# Fitting a nanobody to a DUF2218 protein

How do you cover a greasy patch ringed by charged side chains? This site on a DUF2218 domain-containing protein from Alphaproteobacteria sets isoleucine, alanine and phenylalanine among acidic and basic residues, which are costly to pull out of water.

Target: MYSKSVNYKFTSFTSAKIAAGHCTEYLSRHVVKLEMTSLTITVSKESEVSISANFDDISNLKKFDGLVSSLVSELRDAFDFKENNKSSVCVFNYQKETTVDTVKLN

Starting nanobody: EVQLVESGGGLVQPGRSLTLSCAASGFTISTRLFGWYRQAPGKQRELVAAIFRGSTVSADSVKGRFTISRDNAKNSIYLQMNSLRPEDTALYYCARDNYNPDNEITVWGQGTQVTVSS

In silico complex, binder last:
Amino acid sequence: MYSKSVNYKFTSFTSAKIAAGHCTEYLSRHVVKLEMTSLTITVSKESEVSISANFDDISNLKKFDGLVSSLVSELRDAFDFKENNKSSVCVFNYQKETTVDTVKLN
Amino acid sequence: EVQLVESGGGLVQPGRSLTLSCAASGFTISTRLFGWYRQAPGKQRELVAAIFRGSTVSADSVKGRFTISRDNAKNSIYLQMNSLRPEDTALYYCARDNYNPDNEITVWGQGTQVTVSS
């Protein structure tokens, strides 16, 4: 299992919230096609948006990198932020039988 | 020429609804960041709601009552204001925002007055 972590540090909590919504709209459409085993997007009080996606096949992680590149380009049109990206091999994963209460995504 | 023109303000009773409009000209709105702001007498201008593509945010003071939206075909941004309260009385502005200071400057409309009173 391979993991991609992306962190965006925004200039304000308001901009982070708006950007997190767009990240969700943009990435959630690709969960099935890219066979993501998980996708988690969070926003913090420190104005950070964190995106974590897991893959069984590294070729799908590489396709995800292309989506992230396009997403960053869209965000740069209106937002100033620092980005930090990491690819990792998963060494331990635990999930409860039921995940967080879900909103159906397109 | 880039312009934003607000309309739809007026005098309304508490509990009523009002829709503000912001007509944009000189640019297309579909990929831009917009905000509705308000300024009451003696107070600082505050963000009420913002929209970027399909993502929206609202200030805590208006959450659940105000909804920002856009119509790309009419090149317009809207603020639906429900359950209006006297404290919502203010001059309301539409703005094309940019939180990236190295790029475009913010464009402001002239404002439309909303007065909520018995």

Every structure here is modelled, and every effect on binding is a computed judgment of the interface, with nothing measured. Numbering is sequential along each chain, without an antibody scheme.

The nanobody starts with Leu33 from its CDR1 loop, Phe52 from CDR2 and Tyr99 from CDR3 gathered around target Phe79. Each trial edits the current lead, initially this design.

## Trial 1: F52Y/N98S

What do hydroxyl groups in CDR2 and CDR3 do?

Result: Predicted binding is about the same, and the edits are dropped. Binder Tyr52 keeps most of phenylalanine's packing and hydrogen-bonds to the target's Glu74 backbone, while Ser98 stays peripheral. Losses elsewhere, including binder Leu33 against target Phe79, may offset the gain.

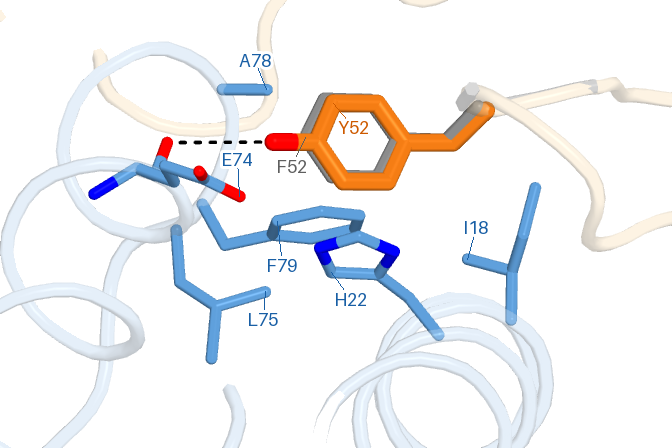
F52Y, with the old side chain gray, the new one orange, and target residues including Glu74 and Phe79 blue. Throughout, dashed lines are the polar contacts of just the one model drawn; the text counts only contacts that most of the models share.

## Trial 2: F52H/N103E

What about histidine in CDR2 and an acid in CDR3?

Result: The predicted effect is strongly negative. The nanobody cannot be placed reliably. Its Phe52 lay against target His22, Leu75, Ala78 and Phe79, whereas its Asn103 was marginal, so the more polar ring is the likelier cause.

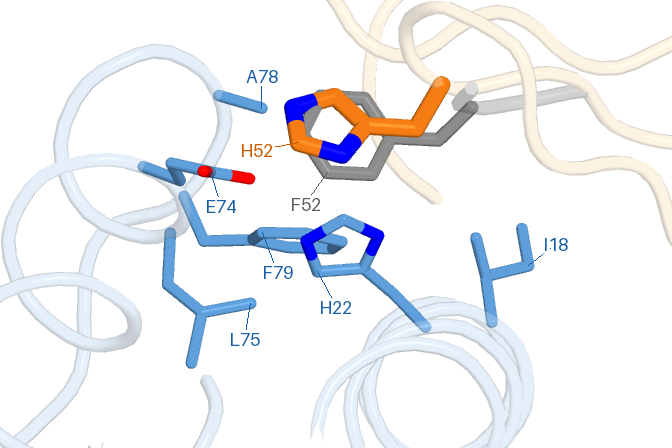
F52H beside target His22, Ala78 and Phe79.

## Trial 3: S55A/N100R

How does removing a CDR2 hydroxyl combine with a CDR3 arginine?

Result: Predicted binding is stronger, making this the current lead. Binder Ala55 still rests on target Gly21 and His22, without serine's hydrogen bond to Ile18. Binder Arg100 keeps the bond to target Arg76's backbone but loses that to Ala78. Its charge may suit the nearby acids.

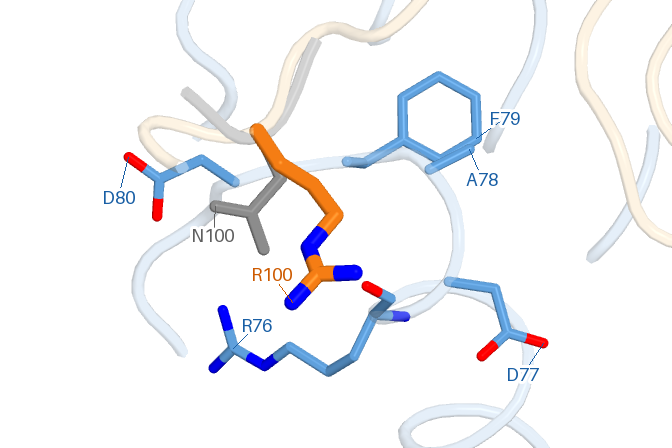
N100R with target Arg76 through Asp80.

## Trial 4: A55Y/Y99N

What if CDR2 gains a tyrosine and CDR3 gives one up?

Result: Predicted binding is much weaker. No dependable pose emerges. Asparagine may be too small to replace binder Tyr99 against target Ser15 and Phe79, and binder Tyr55 may crowd the helix at Gly21.

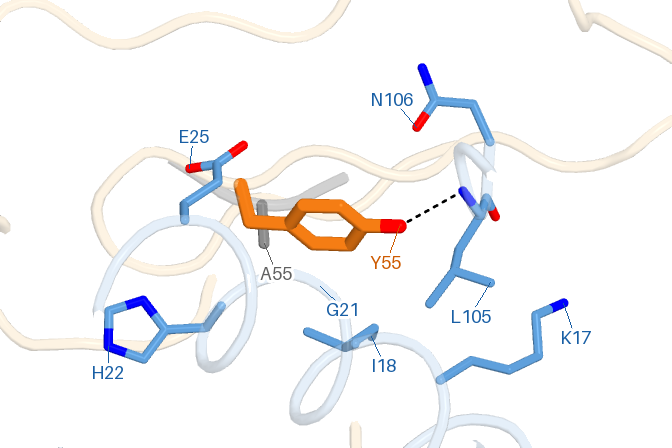
A55Y near target Gly21 and His22.

## Trial 5: L33R/R100L

Can leucine and arginine trade places between CDR1 and CDR3?

Result: The swap has a large negative predicted effect. The new contacts are uncertain, but binder Leu33 sat against target Ile18, Ala78 and Phe79, probably a poor home for a charge. Binder position 100 also loses its charge.

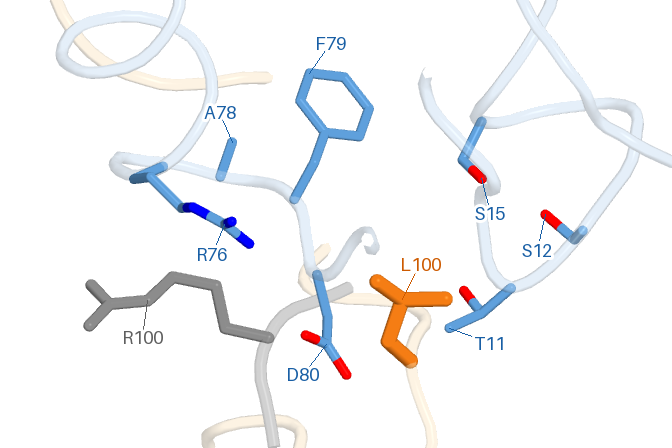
R100L laid onto the earlier design's pose, near target Phe79 and Asp80.

## Trial 6: F52L/R53H

How do smaller side chains fare at adjacent CDR2 positions?

Result: They give far weaker predicted binding. Binder Leu52 no longer reaches target Ala78. Binder His53 hydrogen-bonds to target Glu74 but lacks arginine's salt bridges to Glu74 and Asp77. Either loss could matter.

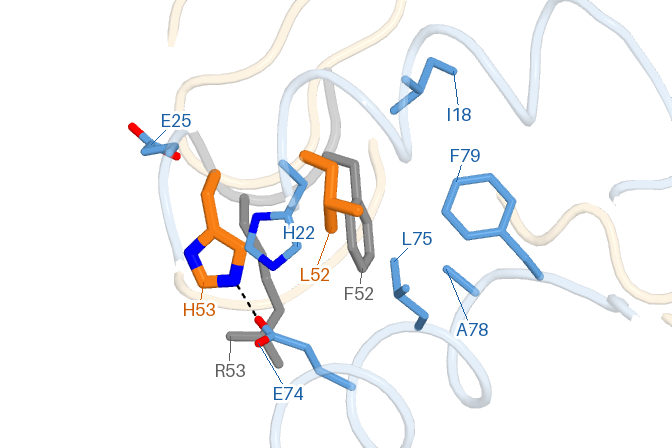
F52L/R53H with target His22, Glu74 and Ala78.

## Trial 7: R53A/R100N

What happens when arginines in CDR2 and CDR3 turn neutral?

Result: The predicted effect is sharply negative. Binder Ala53 only grazes target His22, and the salt bridges vanish. Binder Asn100 recovers its backbone bond to target Ala78, apparently too little compensation.

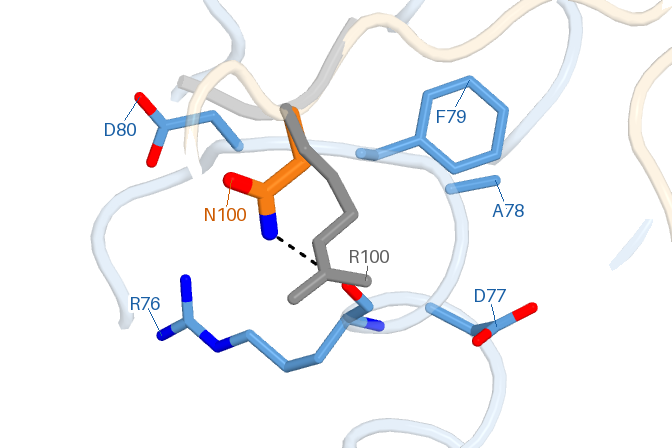
R100N beside target Arg76, Ala78 and Phe79.

## Trial 8: F52H/G54N

Does a more polar CDR2 suit the site?

Result: Predicted binding is weaker. Binder His52 hydrogen-bonds to target His22 but leaves Ile18, Ala78 and Phe79, while binder Asn54 hardly meets target Glu25. Polar bonds seem a poor exchange for that hydrophobic cover.

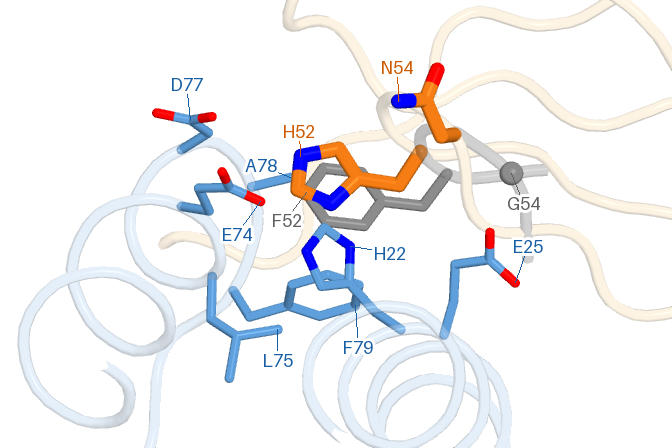
F52H/G54N with target His22, Glu25 and Phe79.

## Trial 9: F52R/P101V

What follows from arginine in CDR2 and valine in CDR3?

Result: Much weaker binding is predicted. With no trustworthy pose, the cause is a guess: binder Arg52 brings charge to a hydrophobic patch, and replacing Pro101, which touched target Asp80, may loosen the loop.

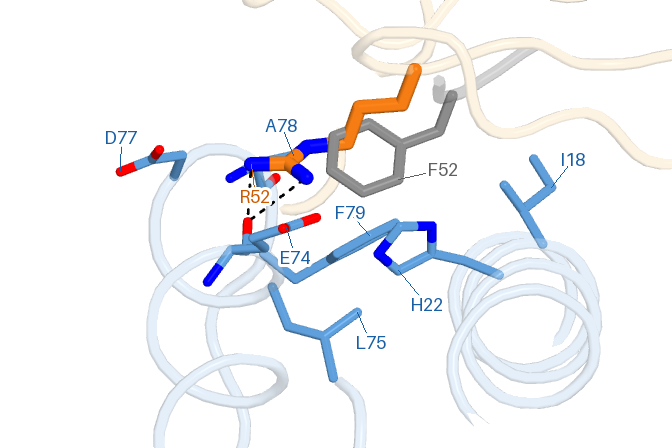
F52R near target Ile18, Ala78 and Phe79.

## Trial 10: A55Y/Y99L

How does the CDR2 tyrosine fare alongside leucine in CDR3?

Result: The predicted effect is heavily negative. Binder Tyr55 extends its contacts to target Ile18 and Glu25, but binder Leu99 loses the Phe79 packing and Ala78 backbone bond. That points toward position 99, though neither edit is tested alone.

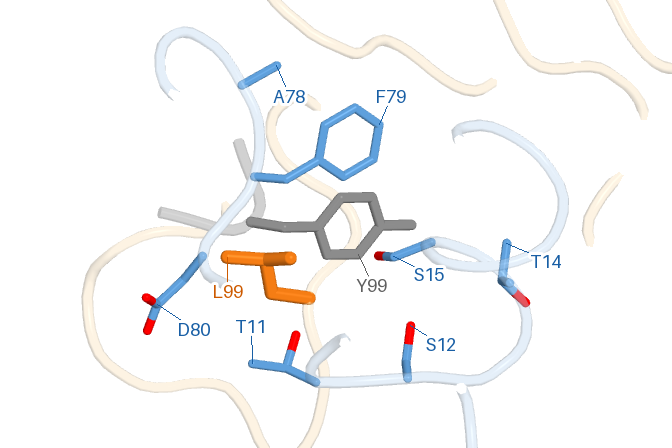
Y99L with target Ser15, Ala78 and Phe79.

## Trial 11: R53Y/P101S

What comes of another CDR2 ring and a CDR3 serine?

Result: The predicted effect is positive, and both edits join the current lead. Binder Tyr53 lies against target His22 and Glu74, giving up the salt bridges. Where proline merely touched target Asp80, binder Ser101 hydrogen-bonds through backbone and side chain, which may repay that loss.

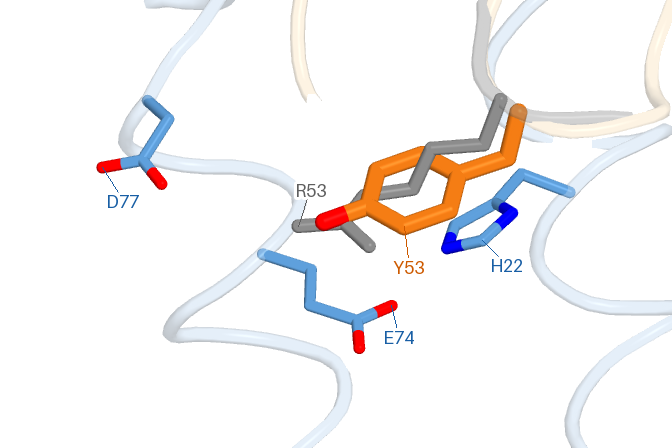
R53Y beside target His22, Glu74 and Asp77.

## Trial 12: R32Y/I105D

Do tyrosine in CDR1 and aspartate late in CDR3 matter?

Result: Predicted binding is stronger, so this becomes the current lead. Neither position holds a steady target contact before or after. Binder Tyr99 gains a backbone bond to target Asp80, and binder Asn98 meets Ala78, although Phe52 leaves target Ile18. An indirect effect on loop shape is plausible.

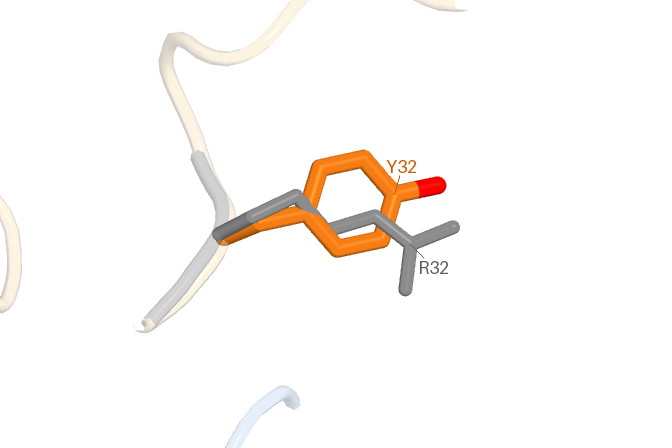
R32Y, with no target residue close enough to draw.

## Trial 13: F52L/S58N

Can CDR2 take leucine together with asparagine?

Result: This pair has a negative predicted effect. Binder Leu52 keeps target Phe79 and picks up Ile18, but loses His22 and Ala78. Binder position 58 still just brushes target Asn106, suggesting that the missing ring matters more.

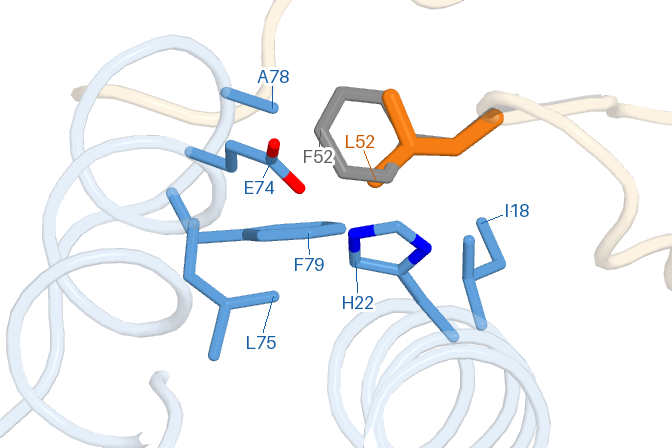
F52L with target Ile18, His22 and Phe79.

## Trial 14: Y53R/G54R

What do neighboring arginines do in CDR2?

Result: They make predicted binding weaker. Binder Arg53 restores the salt bridges to target Glu74 and Asp77. Binder Arg54 reaches target Glu25, which glycine scarcely touched, but also approaches target Arg29. Repulsion or lost glycine flexibility may contribute.

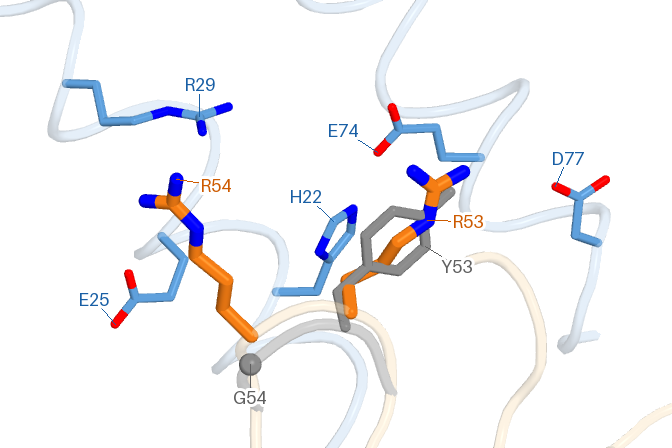
Y53R/G54R with target Glu25, Arg29, Glu74 and Asp77.

## Trial 15: V57K/R100H

What if a positive charge moves from CDR3 to CDR2?

Result: Predicted binding is far weaker. Binder Lys57 keeps valine's contacts but puts its charge beside target Lys17, a likely penalty. Binder His100 adds hydrogen bonds to target Arg76, Asp77 and Asp80, while binder Tyr99 loses its Asp80 backbone bond.

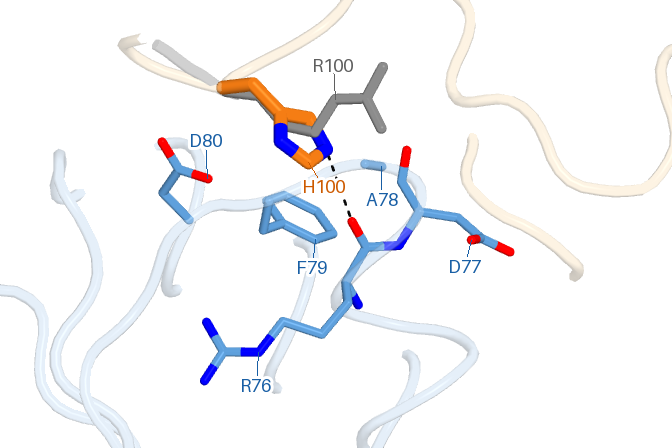
R100H near target Arg76, Asp77 and Asp80.

## Trial 16: Y99R/R100D

How does CDR3 respond to adjacent opposite charges?

Result: The predicted effect is large and negative. Binder Arg99 touches target Ala78 and Phe79 but loses tyrosine's backbone bonds. Binder Asp100 contacts target Thr11 and Ser15 instead of Ala78 through Asp80, perhaps repelled by Asp80.

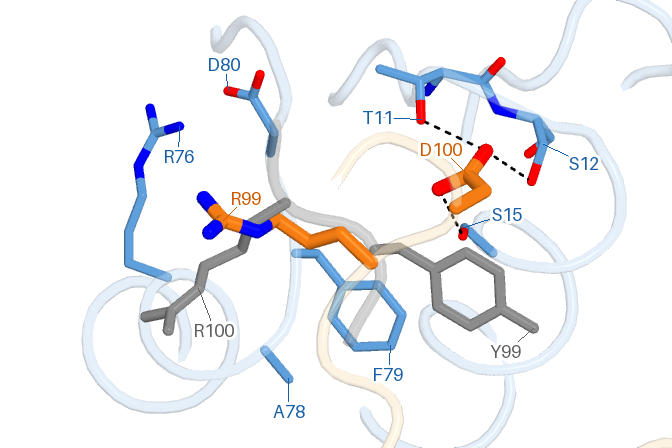
Y99R/R100D with target Thr11, Ser15, Phe79 and Asp80.

## Trial 17: F52G/R100G

What does glycine do in both CDR2 and CDR3?

Result: Predicted binding becomes much weaker. The complex has no reliable arrangement. Both removed side chains covered target Ala78 and Phe79, so lost packing and floppier loops are likely causes.

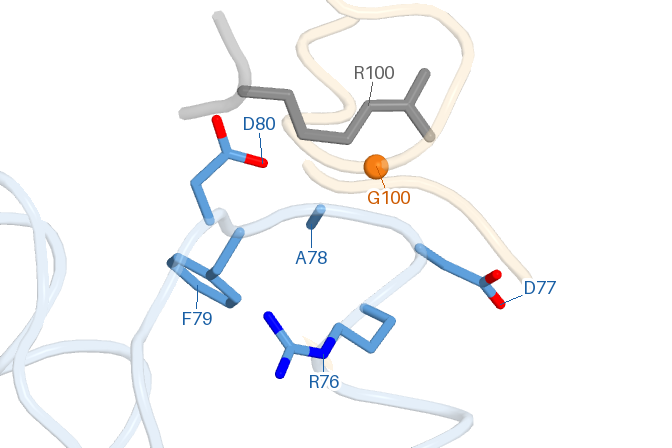
R100G laid onto the earlier design's pose, near target Ala78, Phe79 and Asp80.

## The final design: R32Y/R53Y/S55A/N100R/P101S/I105D

The best design comes from trial 12 and also carries the edits of trials 3 and 11. Its predicted binding is far stronger than at the start, and its interface is modelled with confidence.

Final nanobody: EVQLVESGGGLVQPGRSLTLSCAASGFTISTYLFGWYRQAPGKQRELVAAIFYGATVSADSVKGRFTISRDNAKNSIYLQMNSLRPEDTALYYCARDNYRSDNEDTVWGQGTQVTVSS

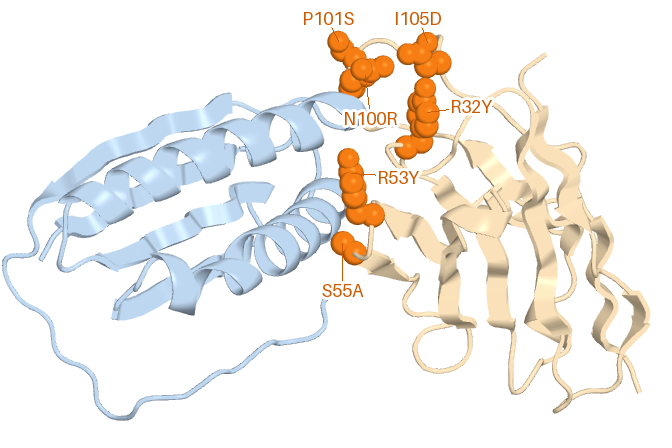
The final complex, with the target pale blue, the binder pale orange and changed side chains as orange spheres.

## What this target wants

The predictions favor hydrophobic cover over target Ile18, Ala78 and Phe79, supplied by binder Leu33, Tyr99 and a ring at 52, either phenylalanine or apparently tyrosine. They also favor a CDR3 that pairs its backbone with target Ala78 and Asp80, with arginine at binder position 100 and a hydrogen-bonding serine at 101.

Around that core, the favored binder has tyrosine at 53, small alanine at 55 and uncharged valine at 57, plus Tyr32 and Asp105 outside direct contact. Because the edits come in pairs, each individual preference is an inference.

The predictions disfavor charge at binder positions 33, 52 and 99, smaller side chains at 52 or 99, an acid at 100, and positive charge beside target Lys17 or Arg29.